Target, a GST N-terminal domain-containing protein from Gammaproteobacteria: MSENYTLYQYESCPFCYRVRLFLDEAGITLQLKDTMMDQGAFVELIRGGGSPTVPCLRIEDSSGDVRWLYESLDIIKFLKERKNQGNGFVD

Starting antibody Fv, numbered sequentially along each of its VH and VL chains: VH: QVQLVQSGAEVKKPGASVKVSCKAFGYTFLEYLIHWVRQAPGQGLEWVGWIFPRFGVTNYAQKFQGRVTMTRDTSISTAYMELSRLRSDDTAVYYCARGAPSNQRMDIWGQGTMVTVSS VL: DIQMTQSPSSVSASVGDRVTIACRASESIGSRLNWYQQRPGKAPQLLIYAASNLESGVPSRFSGSGSGTDFTLTINSLQPEDFATYYCQQHITLTFTFGGGTKLEIK

Predicted structure:
Amino acid sequence: MSENYTLYQYESCPFCYRVRLFLDEAGITLQLKDTMMDQGAFVELIRGGGSPTVPCLRIEDSSGDVRWLYESLDIIKFLKERKNQGNGFVD
Amino acid sequence: QVQLVQSGAEVKKPGASVKVSCKAFGYTFLEYLIHWVRQAPGQGLEWVGWIFPRFGVTNYAQKFQGRVTMTRDTSISTAYMELSRLRSDDTAVYYCARGAPSNQRMDIWGQGTMVTVSS
Amino acid sequence: DIQMTQSPSSVSASVGDRVTIACRASESIGSRLNWYQQRPGKAPQLLIYAASNLESGVPSRFSGSGSGTDFTLTINSLQPEDFATYYCQQHITLTFTFGGGTKLEIK
């Protein structure tokens, strides 16, 4: 069962960099949205996620249900668990 | 050095408006939220709202909806809070503070601006 | 809005004492809690972020713990400069609610 991931972040954010480094090391590709250069991405984050904090992972399941996961280490833990379960990372 | 410098004390009559400024130094103004927090004499801290300087997007505490306007001028790295229809219980020190992006910790605070509302 | 309740509202203690201050959230906030110190006549200063991390330059006698709804700030071996008011603050939502504060007074 496939989930769609979008990481809300910006380039100079150290905690966002921590997540991006993990993605690169793990061979995971997912959509990035830049909350510093894209007002639409910023507004999506605060309205959907409920907090302006980054990084934040938007998780959409196959039913279209959306979850917003904050905190760089929790995001890394979640993605590690999904990768270990053999679930497809499609992006 | 990183700092926030606020405008001077204000004395206002009930029904007036006040506009407090907060000038940022030593960091990238556009990358941090600016929060406004007030403290009435002898009371605790009360969050008023935030502005994101890059886009001018704001969020206000419900108590202040309709009376507060937060703006900024990015060319001079300055945020503003205007509070209208003042009443005596708006008497407080008003602080600005920047919000760190990763956990919204308010790590740098302005010195505060005393606003006194009296007849 | 999430309500933040601090207890006690004030405490009297002596230099060298250990003090614990509590903060309770009306619903789970994970670890998204910050602690601030405000000395008389001064702006607040950040002490602890994400429930347990000391801000740079904060003495190790300060520590924070807790997650979910119950949090504590502990000060070991009080110093004269620690007599101040302490505030907790949540940041899980768009509204940034402070606790009512705990005033730490010299005995």

All structures and binding effects here are computed, not measured.

True or false: replacing VH glutamine 104 with glycine would cost predicted binding.

Result: False; predicted binding improves, and this design becomes the baseline. VH Gln104 only grazes target Pro52 and Thr53, and glycine grazes just Thr53. The new contacts lie elsewhere: VH Glu31 hydrogen-bonds to target Tyr10, VH Ser102 to the target's Val54 backbone, and VH Pro101 meets target Cys13. Small, flexible glycine may let CDR-H3 settle closer.

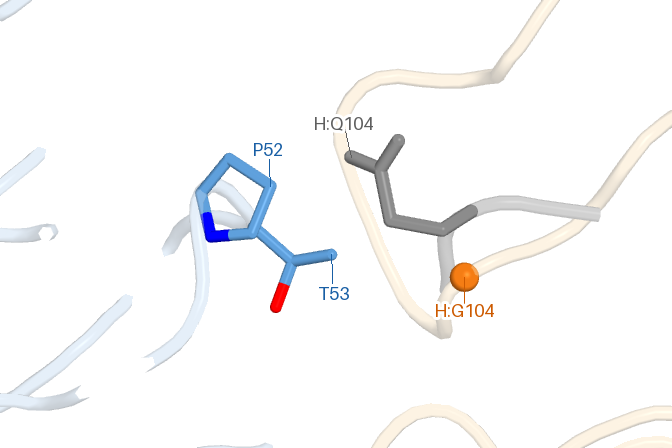
VH glutamine 104 (gray) to glycine (orange), with target Pro52 and Thr53 (blue). Only one of the repeated predictions is pictured each time, with dashes for its possible hydrogen bonds; some don't hold up in repeat predictions, and the text doesn't count them.

Is the VH valine 57 to glutamine design predicted to bind less well than the baseline?

Result: Yes, far less well. Both residues rest against target Phe42, but the contacts just gained disappear. A polar amide probably suits this aromatic surface less than compact, nonpolar valine.

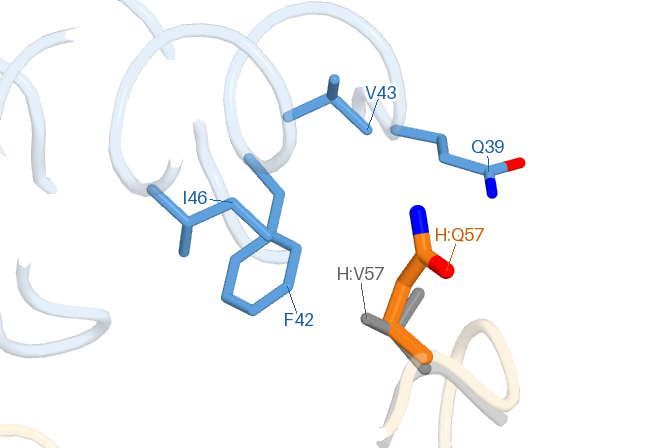
VH valine 57 to glutamine, near target Phe42 and Ile46.

Say we change VH tryptophan 50 to tyrosine and VH phenylalanine 52 to methionine. Gain, loss, or no real change?

Result: A large predicted loss. Methionine keeps the contacts with target Met36 and Phe42, but tyrosine holds only target Pro52, where tryptophan also reaches Phe42. The smaller ring may be responsible, though neither replacement is tested alone.

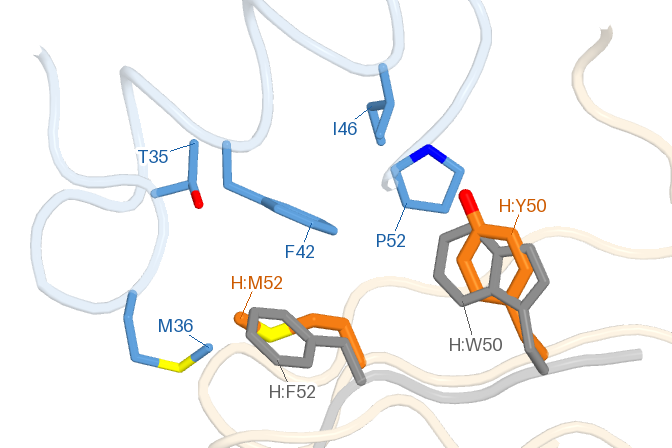
VH tryptophan 50 to tyrosine and phenylalanine 52 to methionine, with target Met36, Phe42 and Pro52.

Is combining VH phenylalanine 55 to tryptophan, VL asparagine 53 to serine and VL phenylalanine 96 to tyrosine an upgrade or a downgrade?

Result: Neither; predicted binding moves sideways, and the baseline stays. VH Trp55 adds contact with target Met37 and a hydrogen bond to the target's Thr35 backbone, while VL Tyr96 loosens the contact with target Pro52. These effects may cancel. VL position 53 makes no lasting contact either way.

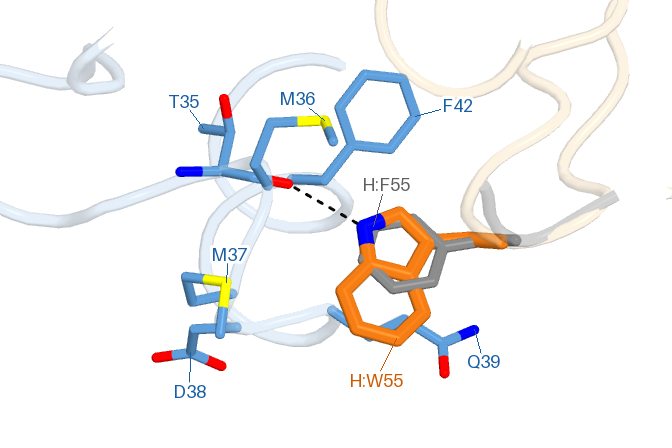
VH phenylalanine 55 to tryptophan, with target Thr35 through Gln39 and Phe42.

True or false: VH phenylalanine 55 to tryptophan with VL serine 31 to arginine would weaken predicted binding.

Result: False; it strengthens, and both replacements join the baseline. Tryptophan again adds target Met37 and Thr35, its ring offering a hydrogen-bond donor that phenylalanine lacks. VL Ser31 skims target Asp74, whereas arginine finds no stable partner. The contacts point to tryptophan, but its contribution is not isolated.

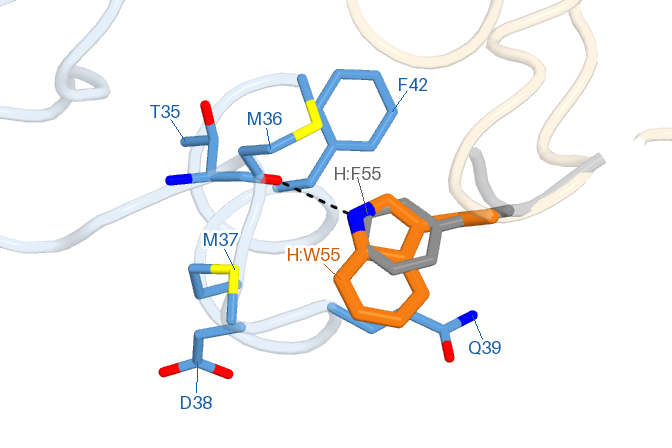
VH phenylalanine 55 to tryptophan, beside target Thr35, Met37 and Phe42.

Does changing VH tryptophan 55 to phenylalanine and VL threonine 93 to glycine lower predicted binding?

Result: Yes, greatly. VH Phe55 gives up target Thr35, Met36 and Met37, while VL position 93 stays in marginal contact. The lost contacts plausibly matter, although glycine could also loosen CDR-L3.

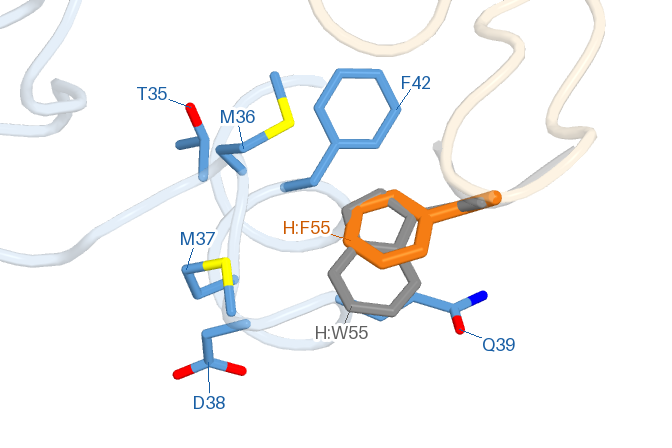
VH tryptophan 55 to phenylalanine, beside target Thr35, Met36 and Met37.

Say we change VL phenylalanine 96 to tryptophan. Gain, loss, or no real change?

Result: A predicted loss. The larger ring keeps target Pro52 and adds Thr53, but VL Leu94 loses target Ser51. Extra bulk may displace the neighbouring part of the loop.

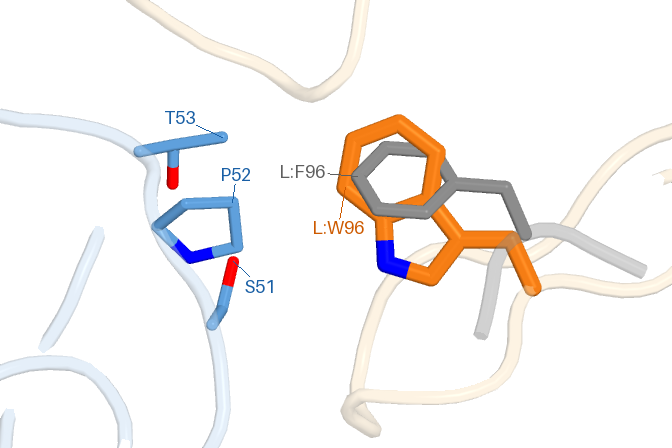
VL phenylalanine 96 to tryptophan, with target Ser51, Pro52 and Thr53.

Is combining VH phenylalanine 52 to leucine, VL threonine 93 to glutamine and VL leucine 94 to asparagine an upgrade or a downgrade?

Result: A predicted upgrade, and all three enter the baseline. VH Leu52 keeps target Met36 and Phe42, and VL Gln93 gains a backbone hydrogen bond with target Gly50. VL Asn94 adds bonds to the target backbone at Ile46 and Ser51, which leucine's side chain cannot make. This stretch seems to suit polar partners, though no single replacement can take the credit.

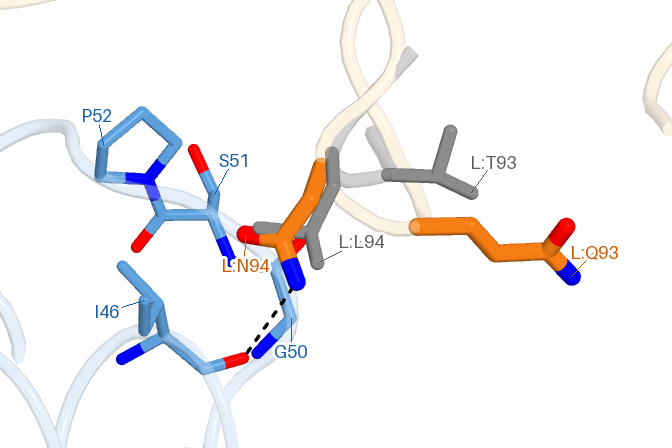
VL threonine 93 to glutamine and leucine 94 to asparagine, with target Ile46, Gly50 and Ser51.

True or false: VH leucine 52 to valine with VH tryptophan 55 to leucine would cost binding.

Result: True, predicted binding falls sharply. Both positions lose target Met36, and VH Leu55 also loses target Thr35, Met37 and Asp38. The smaller side chains probably cannot cover this patch.

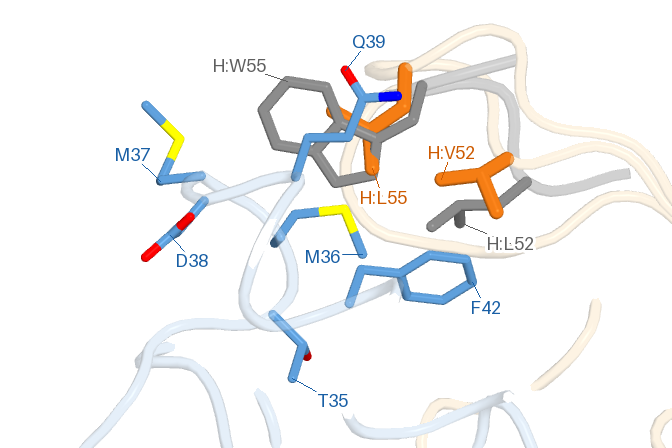
VH leucine 52 to valine and tryptophan 55 to leucine, with target Met36, Met37 and Phe42.

Is a design with VH leucine 30 to methionine, VH proline 101 to glutamine and VL asparagine 94 to glutamate expected to bind less well?

Result: Yes, far less well. VH position 30 still just brushes target Met36. VH Gln101 adds a hydrogen bond to target Tyr10, but VL Glu94 drops those to target Ile46 and Ser51. Losing asparagine's donor group or proline's rigidity could explain the result.

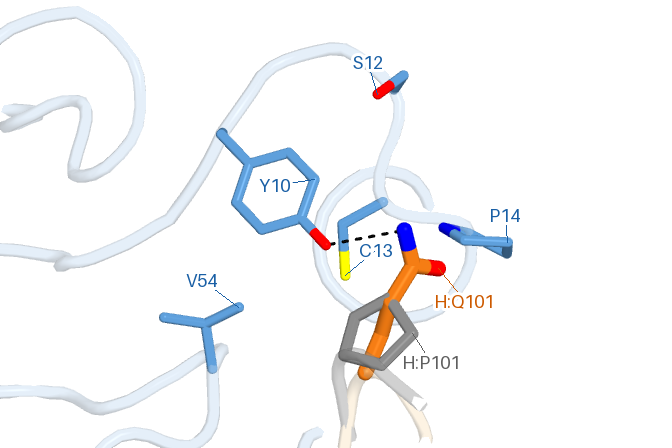
VH proline 101 to glutamine, with target Tyr10, Cys13 and Val54.

Say we change VH leucine 33 to isoleucine, VH arginine 105 to glycine and VL arginine 32 to threonine. Gain, loss, or no real change?

Result: A large predicted loss. Isoleucine keeps target Pro52, but the arginines' faint contacts vanish, and VH Asn103 loses target Phe15 and Glu71. The replacements may disturb CDR-H3 indirectly.

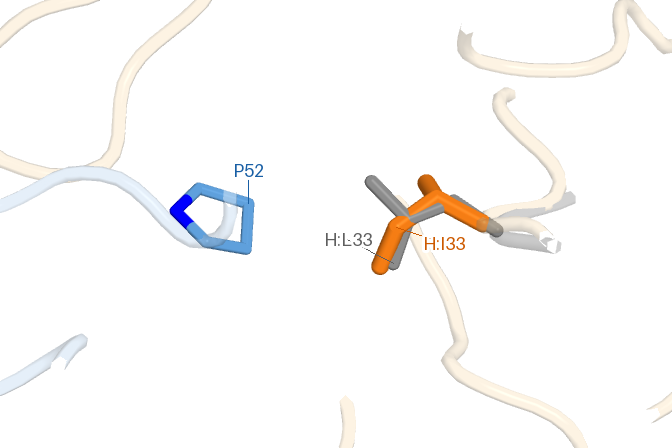
VH leucine 33 to isoleucine, with target Pro52.

Is VL tyrosine 49 to asparagine with VL isoleucine 92 to phenylalanine an upgrade or a downgrade?

Result: A steep predicted downgrade. VL Tyr49, a framework residue, lies against target Phe15; asparagine does not, and VH Asn103 loses that ring too. VL position 92 stays peripheral, so lost aromatic packing is the likelier cause.

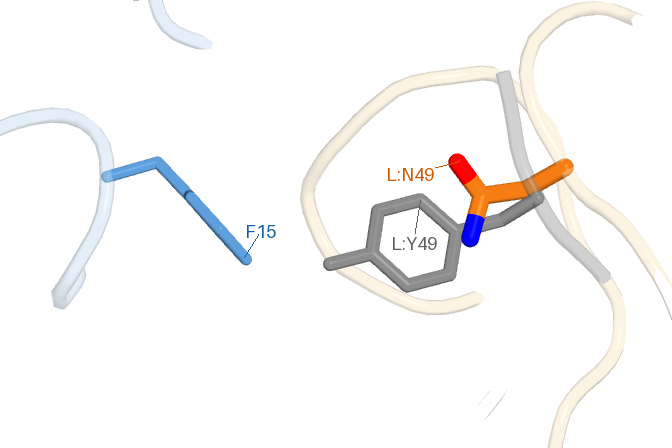
VL tyrosine 49 to asparagine, with target Phe15.

True or false: VH glutamate 31 to methionine with VL asparagine 94 to leucine would cost binding.

Result: True, predicted binding drops. Packing persists, but methionine loses the hydrogen bond to target Ser12, and leucine those to target Ile46 and Ser51. Polarity appears useful at one or both positions.

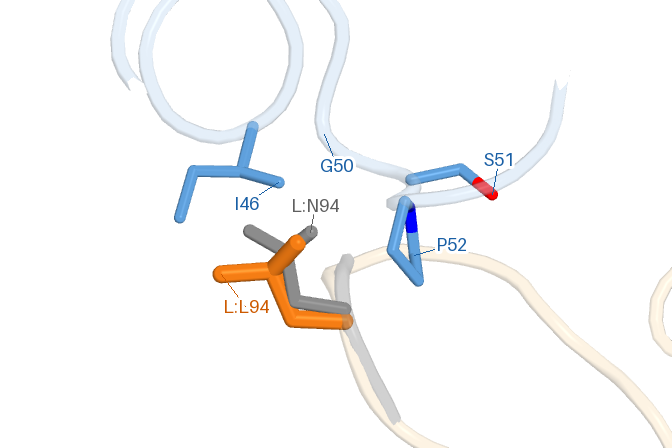
VL asparagine 94 to leucine, with target Ile46, Gly50 and Ser51.

Is the VL arginine 32 to tyrosine design predicted to bind less well?

Result: Yes, less well. Tyrosine sits against target Tyr70 and Glu71, which arginine only skims, so the contacts do not explain the loss. Positive charge near target Glu71 may matter.

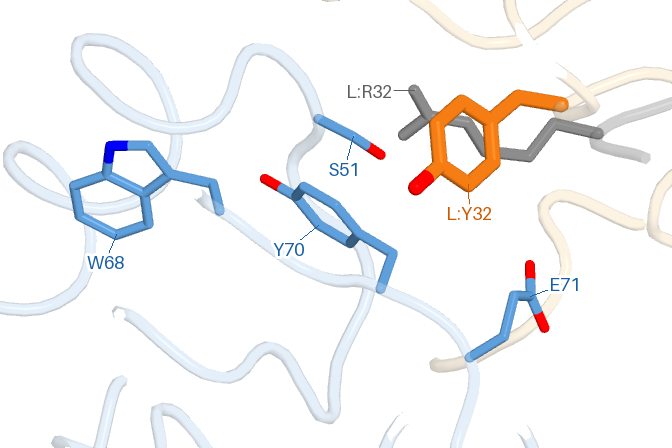
VL arginine 32 to tyrosine, with target Tyr70 and Glu71.

Say we change VH proline 101 to isoleucine. Gain, loss, or no real change?

Result: A predicted loss. Isoleucine reaches target Phe15 but gives up Tyr10, Cys13 and the backbone bond with Val54. Proline's ring probably holds the loop in a shape that fits here.

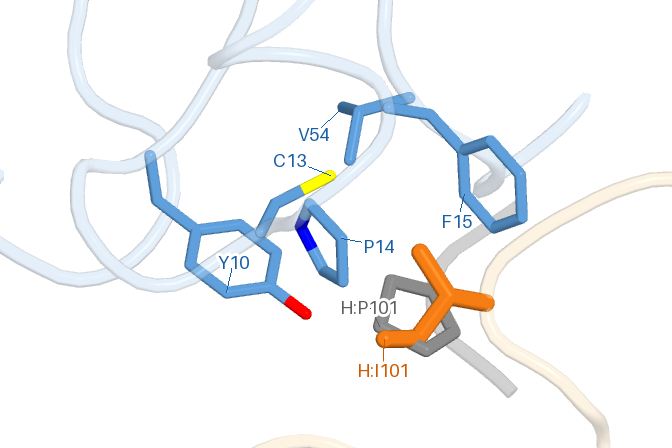
VH proline 101 to isoleucine, with target Tyr10, Cys13, Phe15 and Val54.

Is VH leucine 33 to lysine with VH leucine 52 to tyrosine an upgrade or a downgrade?

Result: A large predicted downgrade. The leucines cover target Pro52, Met36 and Phe42, but the new design cannot be placed reliably, so its contacts are unknown. Charge or a bulky polar ring may fit these nonpolar surfaces poorly.

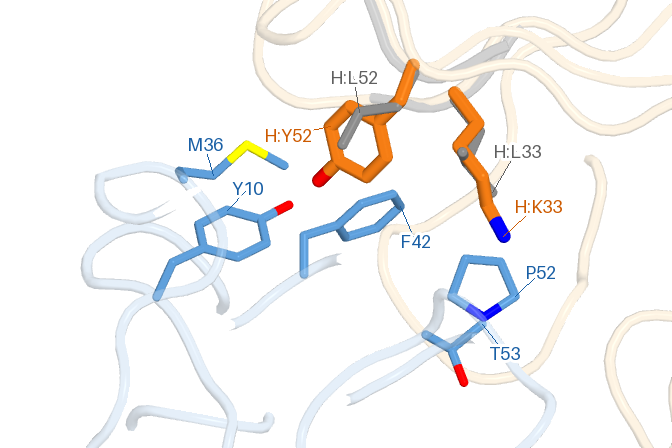
VH leucine 33 to lysine and leucine 52 to tyrosine, overlaid on the baseline pose, with target Met36, Phe42 and Pro52.

True or false: VL histidine 91 to lysine would cost binding.

Result: True, predicted binding falls sharply. Lysine turns a faint contact with target Glu71 into a salt bridge, but VH Asn103 loses target Glu71 and Phe15, and VH Ser102 loses target Val54. The new pairing may come at CDR-H3's expense.

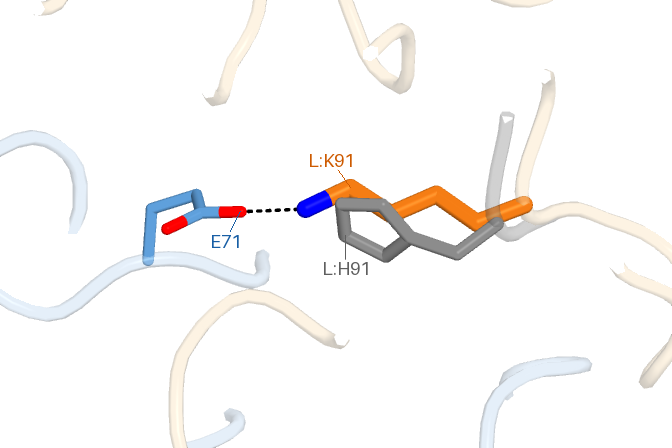
VL histidine 91 to lysine, with target Glu71.

The best design, predicted to bind far better than the start, carries VH Leu52, Trp55 and Gly104 with VL Arg31, Gln93 and Asn94: VH: QVQLVQSGAEVKKPGASVKVSCKAFGYTFLEYLIHWVRQAPGQGLEWVGWILPRWGVTNYAQKFQGRVTMTRDTSISTAYMELSRLRSDDTAVYYCARGAPSNGRMDIWGQGTMVTVSS VL: DIQMTQSPSSVSASVGDRVTIACRASESIGRRLNWYQQRPGKAPQLLIYAASNLESGVPSRFSGSGSGTDFTLTINSLQPEDFATYYCQQHIQNTFTFGGGTKLEIK

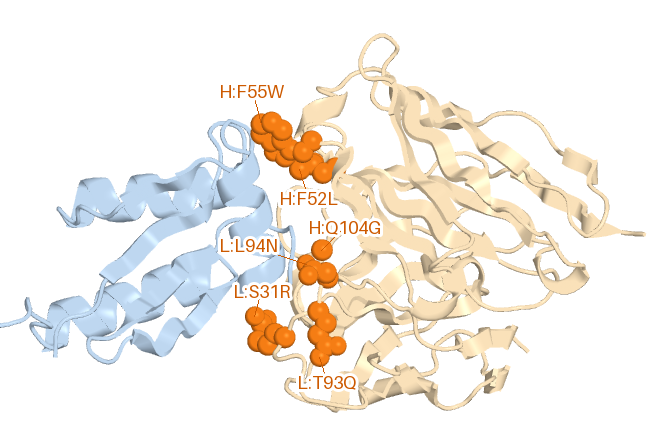
The final complex, with the target pale blue, the binder pale orange and the replaced side chains as orange spheres.

For this target, the predictions favor nonpolar cover of its Met36, Phe42 and Pro52, using large rings at VH 50 and 55, aliphatic side chains at VH 33, 52 and 57, and phenylalanine at VL 96. They favor an aromatic VL 49 against target Phe15, and hydrogen-bonding side chains at VH 31, 102 and 103 and VL 94. VH Pro101 and Gly104 appear to keep CDR-H3 seated.

The predictions argue against shrinking the tryptophans, putting polar groups on the nonpolar patch, or removing VL Arg32. Even an added salt bridge or extra packing is best avoided when it disrupts contacts already in place.